# A Minibinder on a DUF951 Domain

The starting design was a helical minibinder of 70 residues, set against a DUF951 domain-containing protein from Chloroflexota. All structures and binding changes described here were computed from predicted interfaces, not measured.

Target sequence: MPIEVYVEDIVRLRKVHPCGSYEWRVVRIGADIGLKCLGCGRRILLPRSTFERRLKAFTARSIQARRAHDKQPENQQVPNSSGTEL

Starting binder: GESEKEREKRRKMLKERIAVLTEAILKMKKISEKDIEKLNFLIYLFNKFDSIEAQEKILTKADVLYFTID

The predicted pose of the binder on its target:
Amino acid sequence: MPIEVYVEDIVRLRKVHPCGSYEWRVVRIGADIGLKCLGCGRRILLPRSTFERRLKAFTARSIQARRAHDKQPENQQVPNSSGTEL
Amino acid sequence: GESEKEREKRRKMLKERIAVLTEAILKMKKISEKDIEKLNFLIYLFNKFDSIEAQEKILTKADVLYFTID
Repeated sequence: MPIEVYVEDIVRLRKVHPCGSYEWRVVRIGADIGLKCLGCGRRILLPRSTFERRLKAFTARSIQARRAHDKQPENQQVPNSSGTEL
Repeated sequence: GESEKEREKRRKMLKERIAVLTEAILKMKKISEKDIEKLNFLIYLFNKFDSIEAQEKILTKADVLYFTID
């Protein structure tokens, strides 16, 4: 199942890193997913399938992820404050 | 520009991390014989090479192994 992941997303994995932290920052996207542990700073490069299997949640979404969400047709809203027209 | 003292601190940290990671992997209930063989080879390489850069790459491979085992 393809999961949209963006650089600077913060994720929680289902398996704790031996340093004690579950949280990782996405630092690279491609066939593999680059992650930096927020507990100890280790960088790893997981195969995308392994990353998707371990992913529990997004704990923070990057600006790019939020912009992609806002551009989906069902989520777009025209701001009617109309600051320029008033 | 890293000092000799800073390099020795990194060496100590790498040894501590590979030991903790090794113990965590060996305690996993679903570890296979192939996984144990991969881990033993990584430990062998870690102890064989005295290069911090090589040992960091080996530690990274061990981290990936840890997340790959169910």

The binder's third helix lay along the target strand bearing R42, I44 and L46, with binder F67 settled among the target's L13, K15, H17, W24, I44 and L46. The first helix and following loop reached target C40, R42, P18 and K15, while the tail met target K15, R53 and R54. Each step made one or two swaps in the parent, the best design up to that point.

## The third helix and tail

The F67L/D70K variant was predicted to engage the target far less strongly than the starting design did. The swaps removed the binder's aromatic ring from its largely hydrophobic pocket and put a positive charge where D70 had formed a salt bridge with target R53. Either could have done harm, but the variant could not be placed reliably on the target, and their effects were not separated.

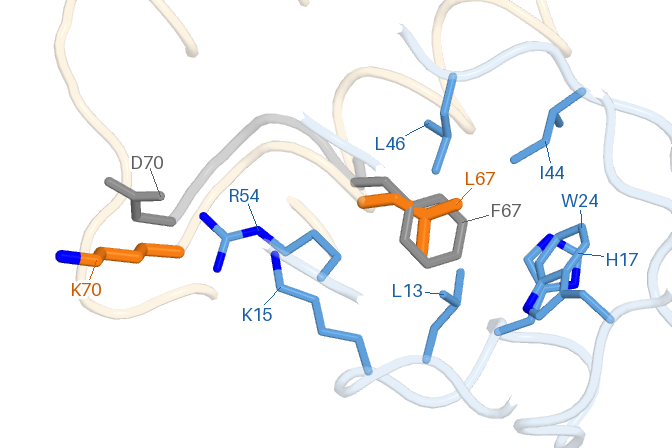
F67L/D70K with target L13, K15, H17, W24, I44, L46 and R54; old side chains are gray, new ones orange and target residues blue. In every panel, a dashed line is a polar contact in that particular model; only those that persist from model to model count as bonds in the text.

Under E56A, modelled binding was worse, and the starting design remained the parent. Binder E56 had hydrogen-bonded to target R42 through its backbone, and alanine kept that bond, so the contacts did not explain the loss. The glutamate may have supplied a longer-range attraction to the arginine.

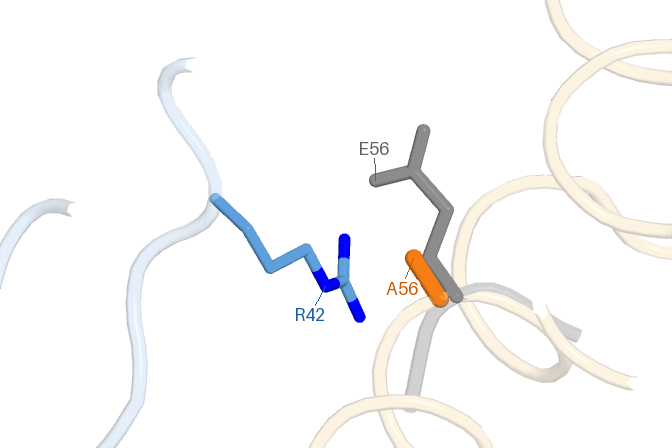
E56A beside target R42.

## The first helix and adjoining loop

With M28E, the binder outperformed the parent in the prediction, and the swap was kept. Methionine had simply rested against target K15, whereas glutamate formed a salt bridge with it. Pairing the lysine's charge apparently outweighed the loss of packing between binder R17 and target R42.

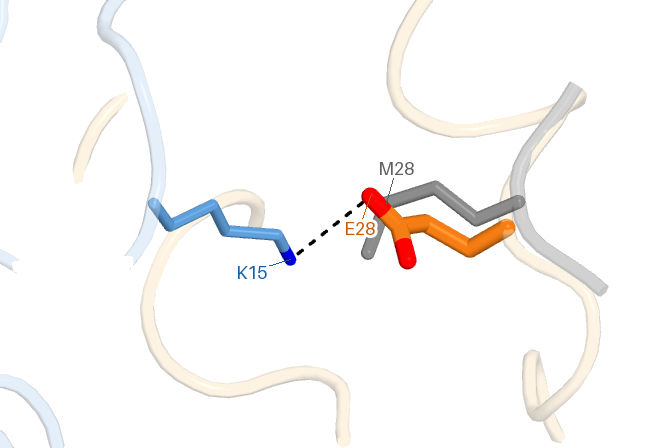
M28E beside target K15.

The R17Y variant was computed to engage the target more strongly than the parent did, and replaced it. Binder R17 had touched target C40, close to the positively charged R42. Tyrosine lay against that arginine and hydrogen-bonded to target H17, suggesting that a neutral, polar ring suited this patch better than another positive charge.

The wider interface shifted too. Binder A24 and V64 gained contacts with target P18 and P47, respectively, and binder D70 paired with target R54. Binder L21 eased away from target P18, while binder E56 and L59 lost contacts with target R42.

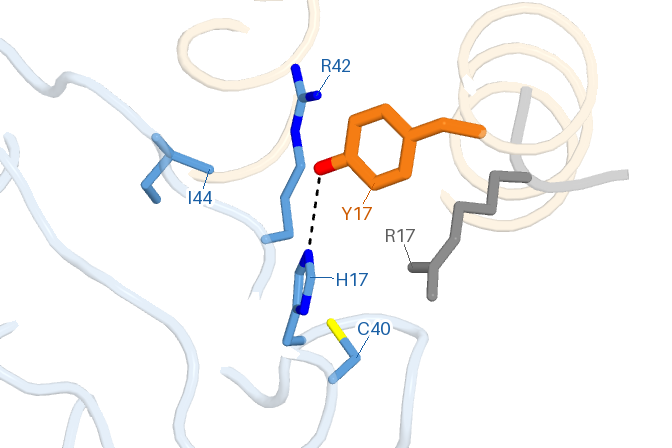
R17Y with target H17, C40, R42 and I44.

Under L21W, predicted binding was far worse, so leucine stayed. Binder L21 had only grazed target P18, and tryptophan pressed against it. Contacts formed elsewhere with target H17 and R42, but binder V64 lost target P47 and binder D70 lost its salt bridge to target R54. The bulky indole may have shifted how the third helix sat, although this mixed exchange did not clearly account for so large a drop.

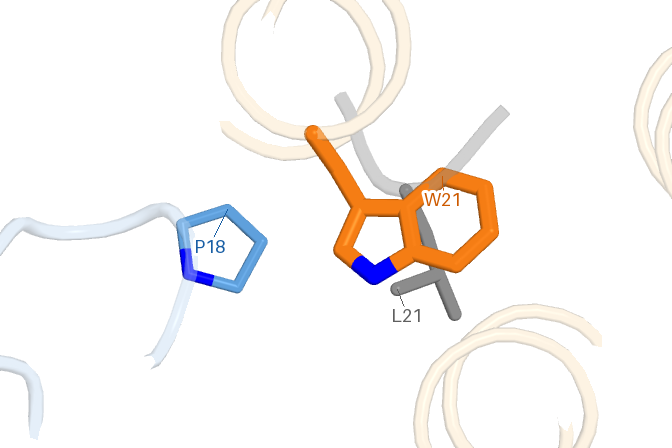
L21W beside target P18.

## The pocket around target W24

With F67Q, the modelled binder fell far short of the parent and was set aside. Phenylalanine had contacted target L13, K15, W24, I44 and L46; glutamine retained only L46 and also lost the backbone hydrogen bond to target R54. Despite some new contacts elsewhere, a flexible, polar amide seemed a poor substitute for a ring in this nonpolar hollow.

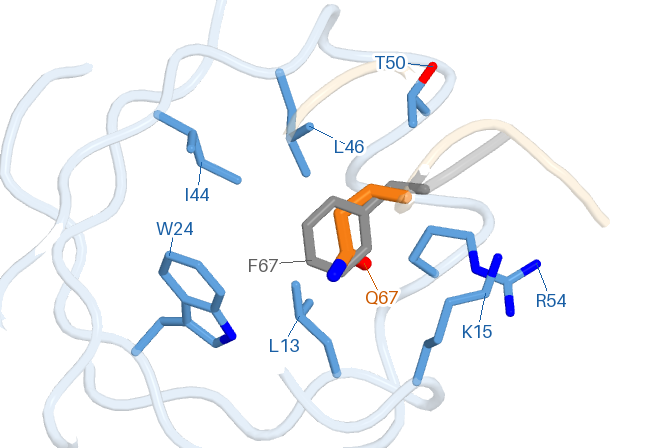
F67Q with target L13, K15, W24, I44, L46, T50 and R54.

The F67Y variant was predicted to engage the target about as strongly as the parent did, and the parent stood. Tyrosine preserved the phenylalanine's contacts and added one with target H17. The pocket appeared to accept the extra hydroxyl without rewarding it.

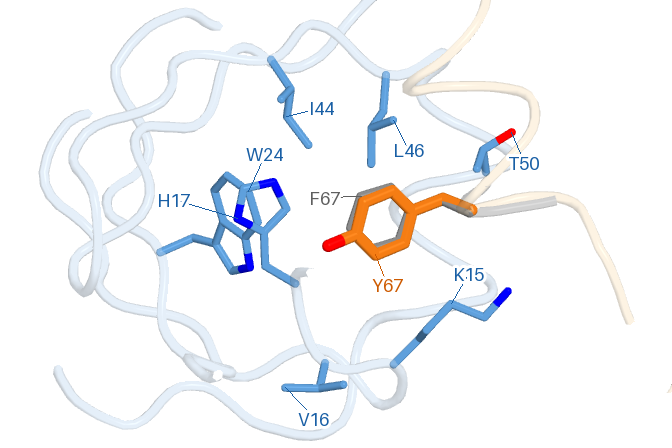
F67Y with target K15, V16, H17, W24, I44, L46 and T50.

Under F67Y/T68S, computed binding was better, and both swaps were carried forward. Binder Y67 occupied the same pocket and also leaned against target R54. Since tyrosine alone had made little difference, the gain pointed to T68S, at least alongside Y67. The contacts offered little explanation: threonine had brushed target T50, R53 and R54, and serine brushed only the arginines. Removing a methyl group may have let the end of the helix settle more comfortably.

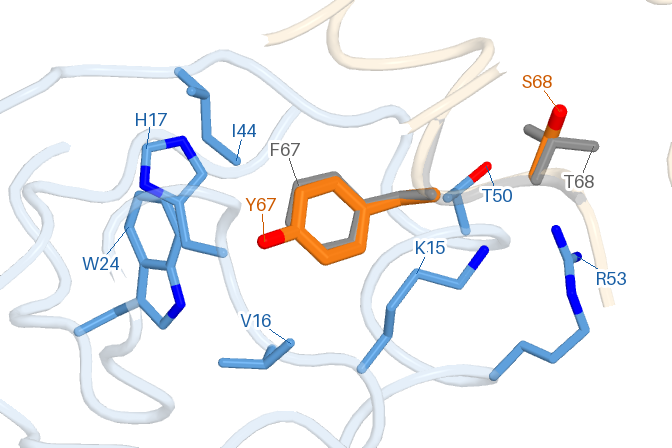
F67Y/T68S with target K15, V16, H17, W24, I44, T50 and R53.

## From target H17 and R42 to the pocket

With D63Y, the binder underperformed the parent in the prediction and did not replace it. Binder D63 had formed a salt bridge with target R42 and touched I44. Tyrosine gave up the charge pair, spread across target H17, R42 and I44, and hydrogen-bonded to H17. Meanwhile, binder Y17 lost its own hold on that histidine and met target C40. The new ring thus seemed to take over an existing hydrogen bond at the price of a salt bridge.

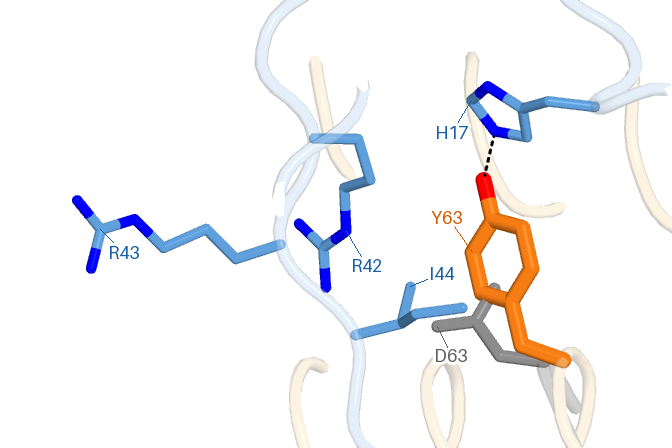
D63Y with target H17, R42, R43 and I44.

The L14K/Y67N variant was modelled as engaging the target far less strongly than the parent did. Binder L14 had scarcely reached target R42, and lysine found no lasting partner. Asparagine at 67 kept the backbone bond to target R54, but of the ring's broad packing only the contact with target L46 survived. The resemblance to F67Q suggested an underfilled pocket, though a cost from L14K could not be excluded.

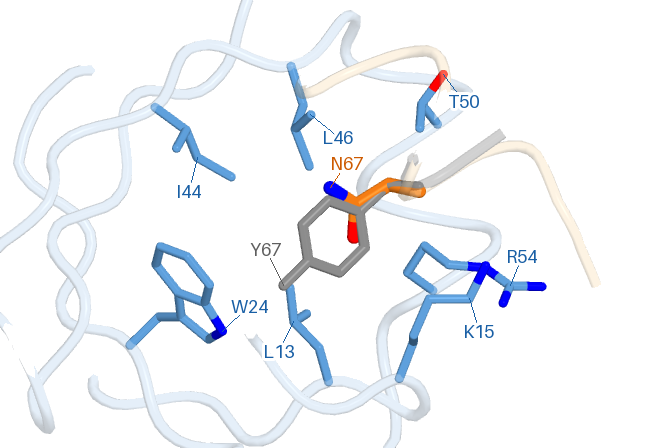
Y67N with target L13, K15, W24, I44, L46, T50 and R54.

Under Y67I/D70W, predicted binding was far worse. No dependable arrangement of the complex emerged, so the new contacts were unknown. Isoleucine was hydrophobic but lacked the flat face of binder Y67, and tryptophan could not reproduce the salt bridge from binder D70 to target R54. Either loss, or both, could have mattered.

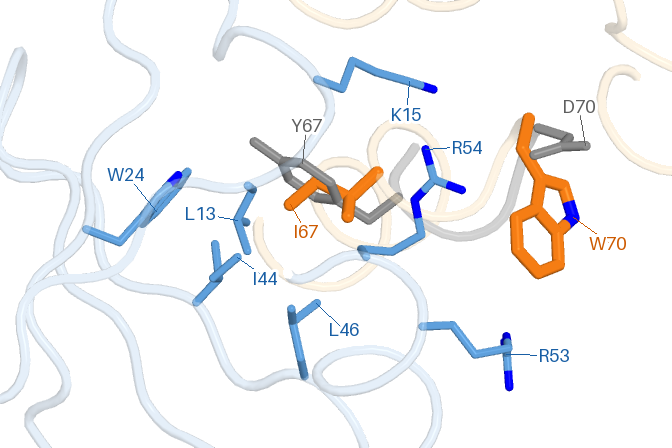
Y67I/D70W with target L13, K15, W24, I44, L46, R53 and R54.

With Y17E/Y67H, the binder was computed to perform far below the parent, which again stayed in place. Glutamate removed the ring that had met target H17 and R42, while histidine offered the pocket a smaller, more polar ring than tyrosine. The binder's position on the target was uncertain, and neither swap could be singled out.

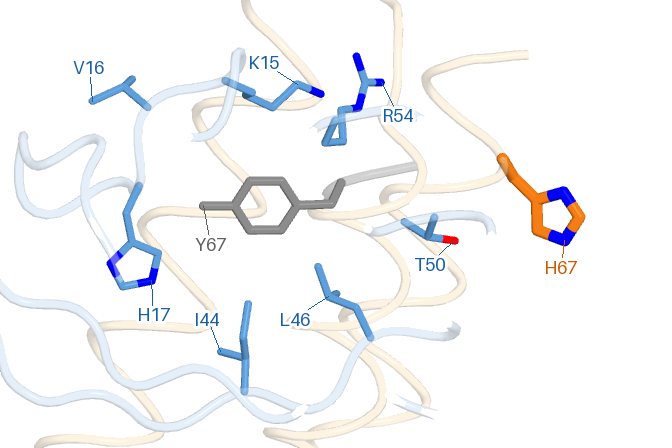
Y67H, with the variant laid onto the parent's pose, among target K15, V16, H17, I44, L46, T50 and R54.

The Y17R variant was predicted to engage the target far less strongly than the parent did. Restoring the original arginine cost the hydrogen bond to target H17 and the packing against H17 and R42, leaving a glancing contact with target C40. Binder L21, T60 and D63 regained earlier contacts, evidently without compensating. This supported the inference that the patch preferred an aromatic ring to a positive charge.

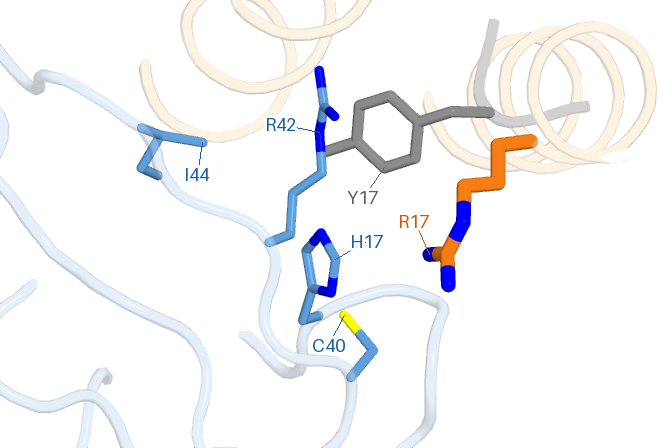
Y17R with target H17, C40, R42 and I44.

## Charged positions around the interface

Under K9E, modelled binding was essentially unaffected, and the swap was not kept. Neither residue at this first-helix position made a sustained contact with the target, which probably explained why reversing the charge mattered so little.

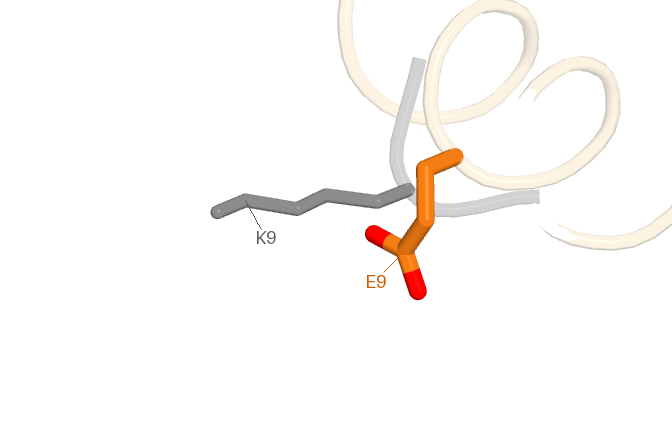
K9E, with no target residue close enough to be drawn.

With E28R/D70Y, the binder underperformed the parent by a wide predicted margin. Binder E28 and D70 had formed salt bridges with target K15 and R54, respectively. Both replacements still touched those partners, but arginine set a like charge beside the lysine, and tyrosine offered R54 no countercharge. Contact alone seemed unable to replace charge pairing, although each swap's share was unknown.

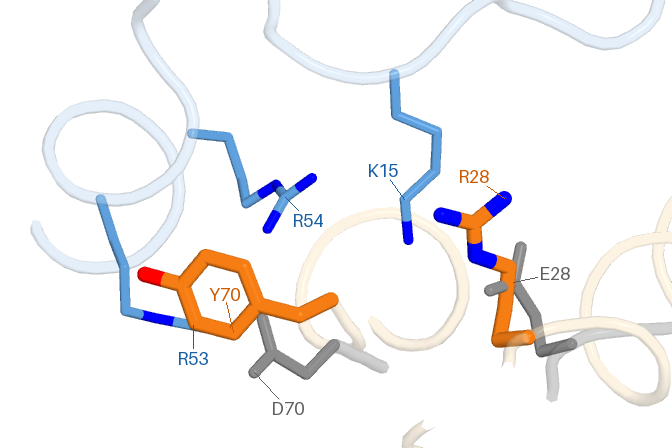
E28R/D70Y with target K15, R53 and R54.

## Along the target strand from R42 to L45

The T60N/D63Y variant was computed to engage the target more strongly than the parent did, and became the new parent. Binder T60 had only skimmed target R42 and L45; asparagine settled against L45 and hydrogen-bonded to its backbone. Binder Y63 again covered target H17, R42 and I44, taking over the histidine's hydrogen bond from binder Y17.

D63Y alone had lowered predicted binding in this same parent, so T60N made the difference. An amide is well suited to pairing with an exposed strand backbone, which plausibly steadied the helix. Because T60N was never tried alone, it remained unclear whether it needed the tyrosine.

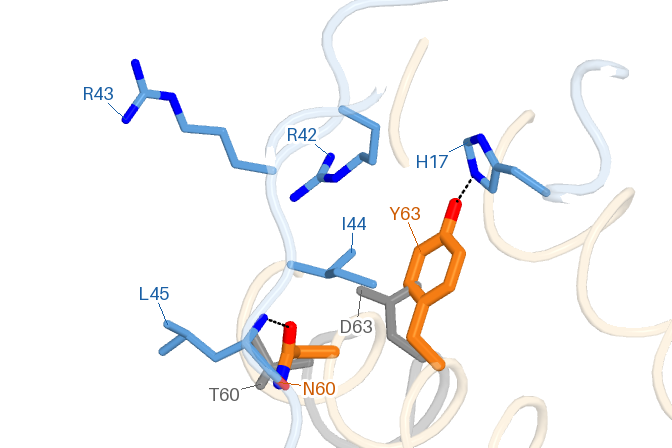
T60N/D63Y with target H17, R42, R43, I44 and L45.

Under Y17R/N60T, expected binding was far worse, and neither reversion was kept. Binder Y17 had rested against target C40 and R42, whereas arginine brought its positive charge up against R42. Threonine lost the bond to the backbone of target L45 and hardly reached that residue. Earlier steps suggested that both swaps contributed.

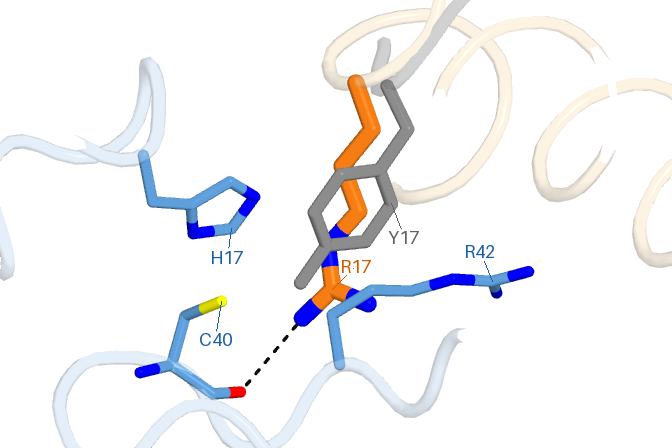
Y17R with target H17, C40 and R42.

## The start of the third helix

With I52V, the modelled binder performed much like the parent, which was retained. Neither isoleucine nor valine stayed in contact with the target, so trimming this side chain presumably left the interface undisturbed.

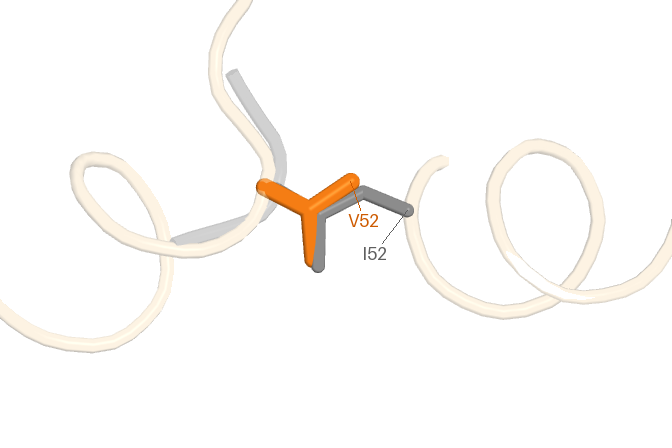
I52V, with no target residue near enough to be drawn.

## The whole interface

The best design came from the T60N/D63Y step and carried R17Y/M28E/T60N/D63Y/F67Y/T68S relative to the start. Its predicted binding was far better than the starting design's, and its interface was modelled with confidence.

Final binder: GESEKEREKRRKMLKEYIAVLTEAILKEKKISEKDIEKLNFLIYLFNKFDSIEAQEKILNKAYVLYYSID

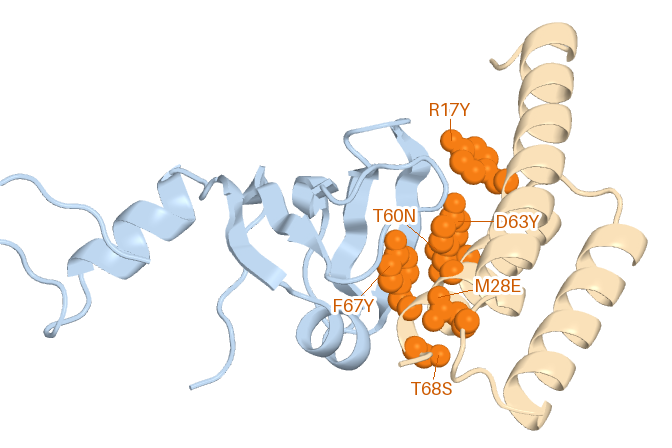
The final complex, with the target pale blue, the binder pale orange and side chains that differ from the start as orange spheres.

The predictions favored phenylalanine or tyrosine at binder position 67, filling the pocket lined by target L13, W24, I44 and L46, with serine preferred to threonine at 68 beside Y67. They favored tyrosine at binder 17, near target C40 and R42, and asparagine at binder 60 to reach the backbone of target L45. Tyrosine at binder 63 was favored only together with that asparagine.

Acidic side chains suited the target's basic surface. Binder E28 paired with target K15, and binder E56, preferred to alanine, paired with target R42 in the final complex. Binder D70 paired with target R54, although its contribution was never isolated. Swaps at binder positions 9 and 52, away from the target, mattered little.

The predictions argued against arginine at binder 17, tryptophan at 21 and glutamine at 67. Less directly, because the swaps came in pairs, they also argued against other small or nonaromatic side chains at 67 and against giving up the acids at 28 and 70.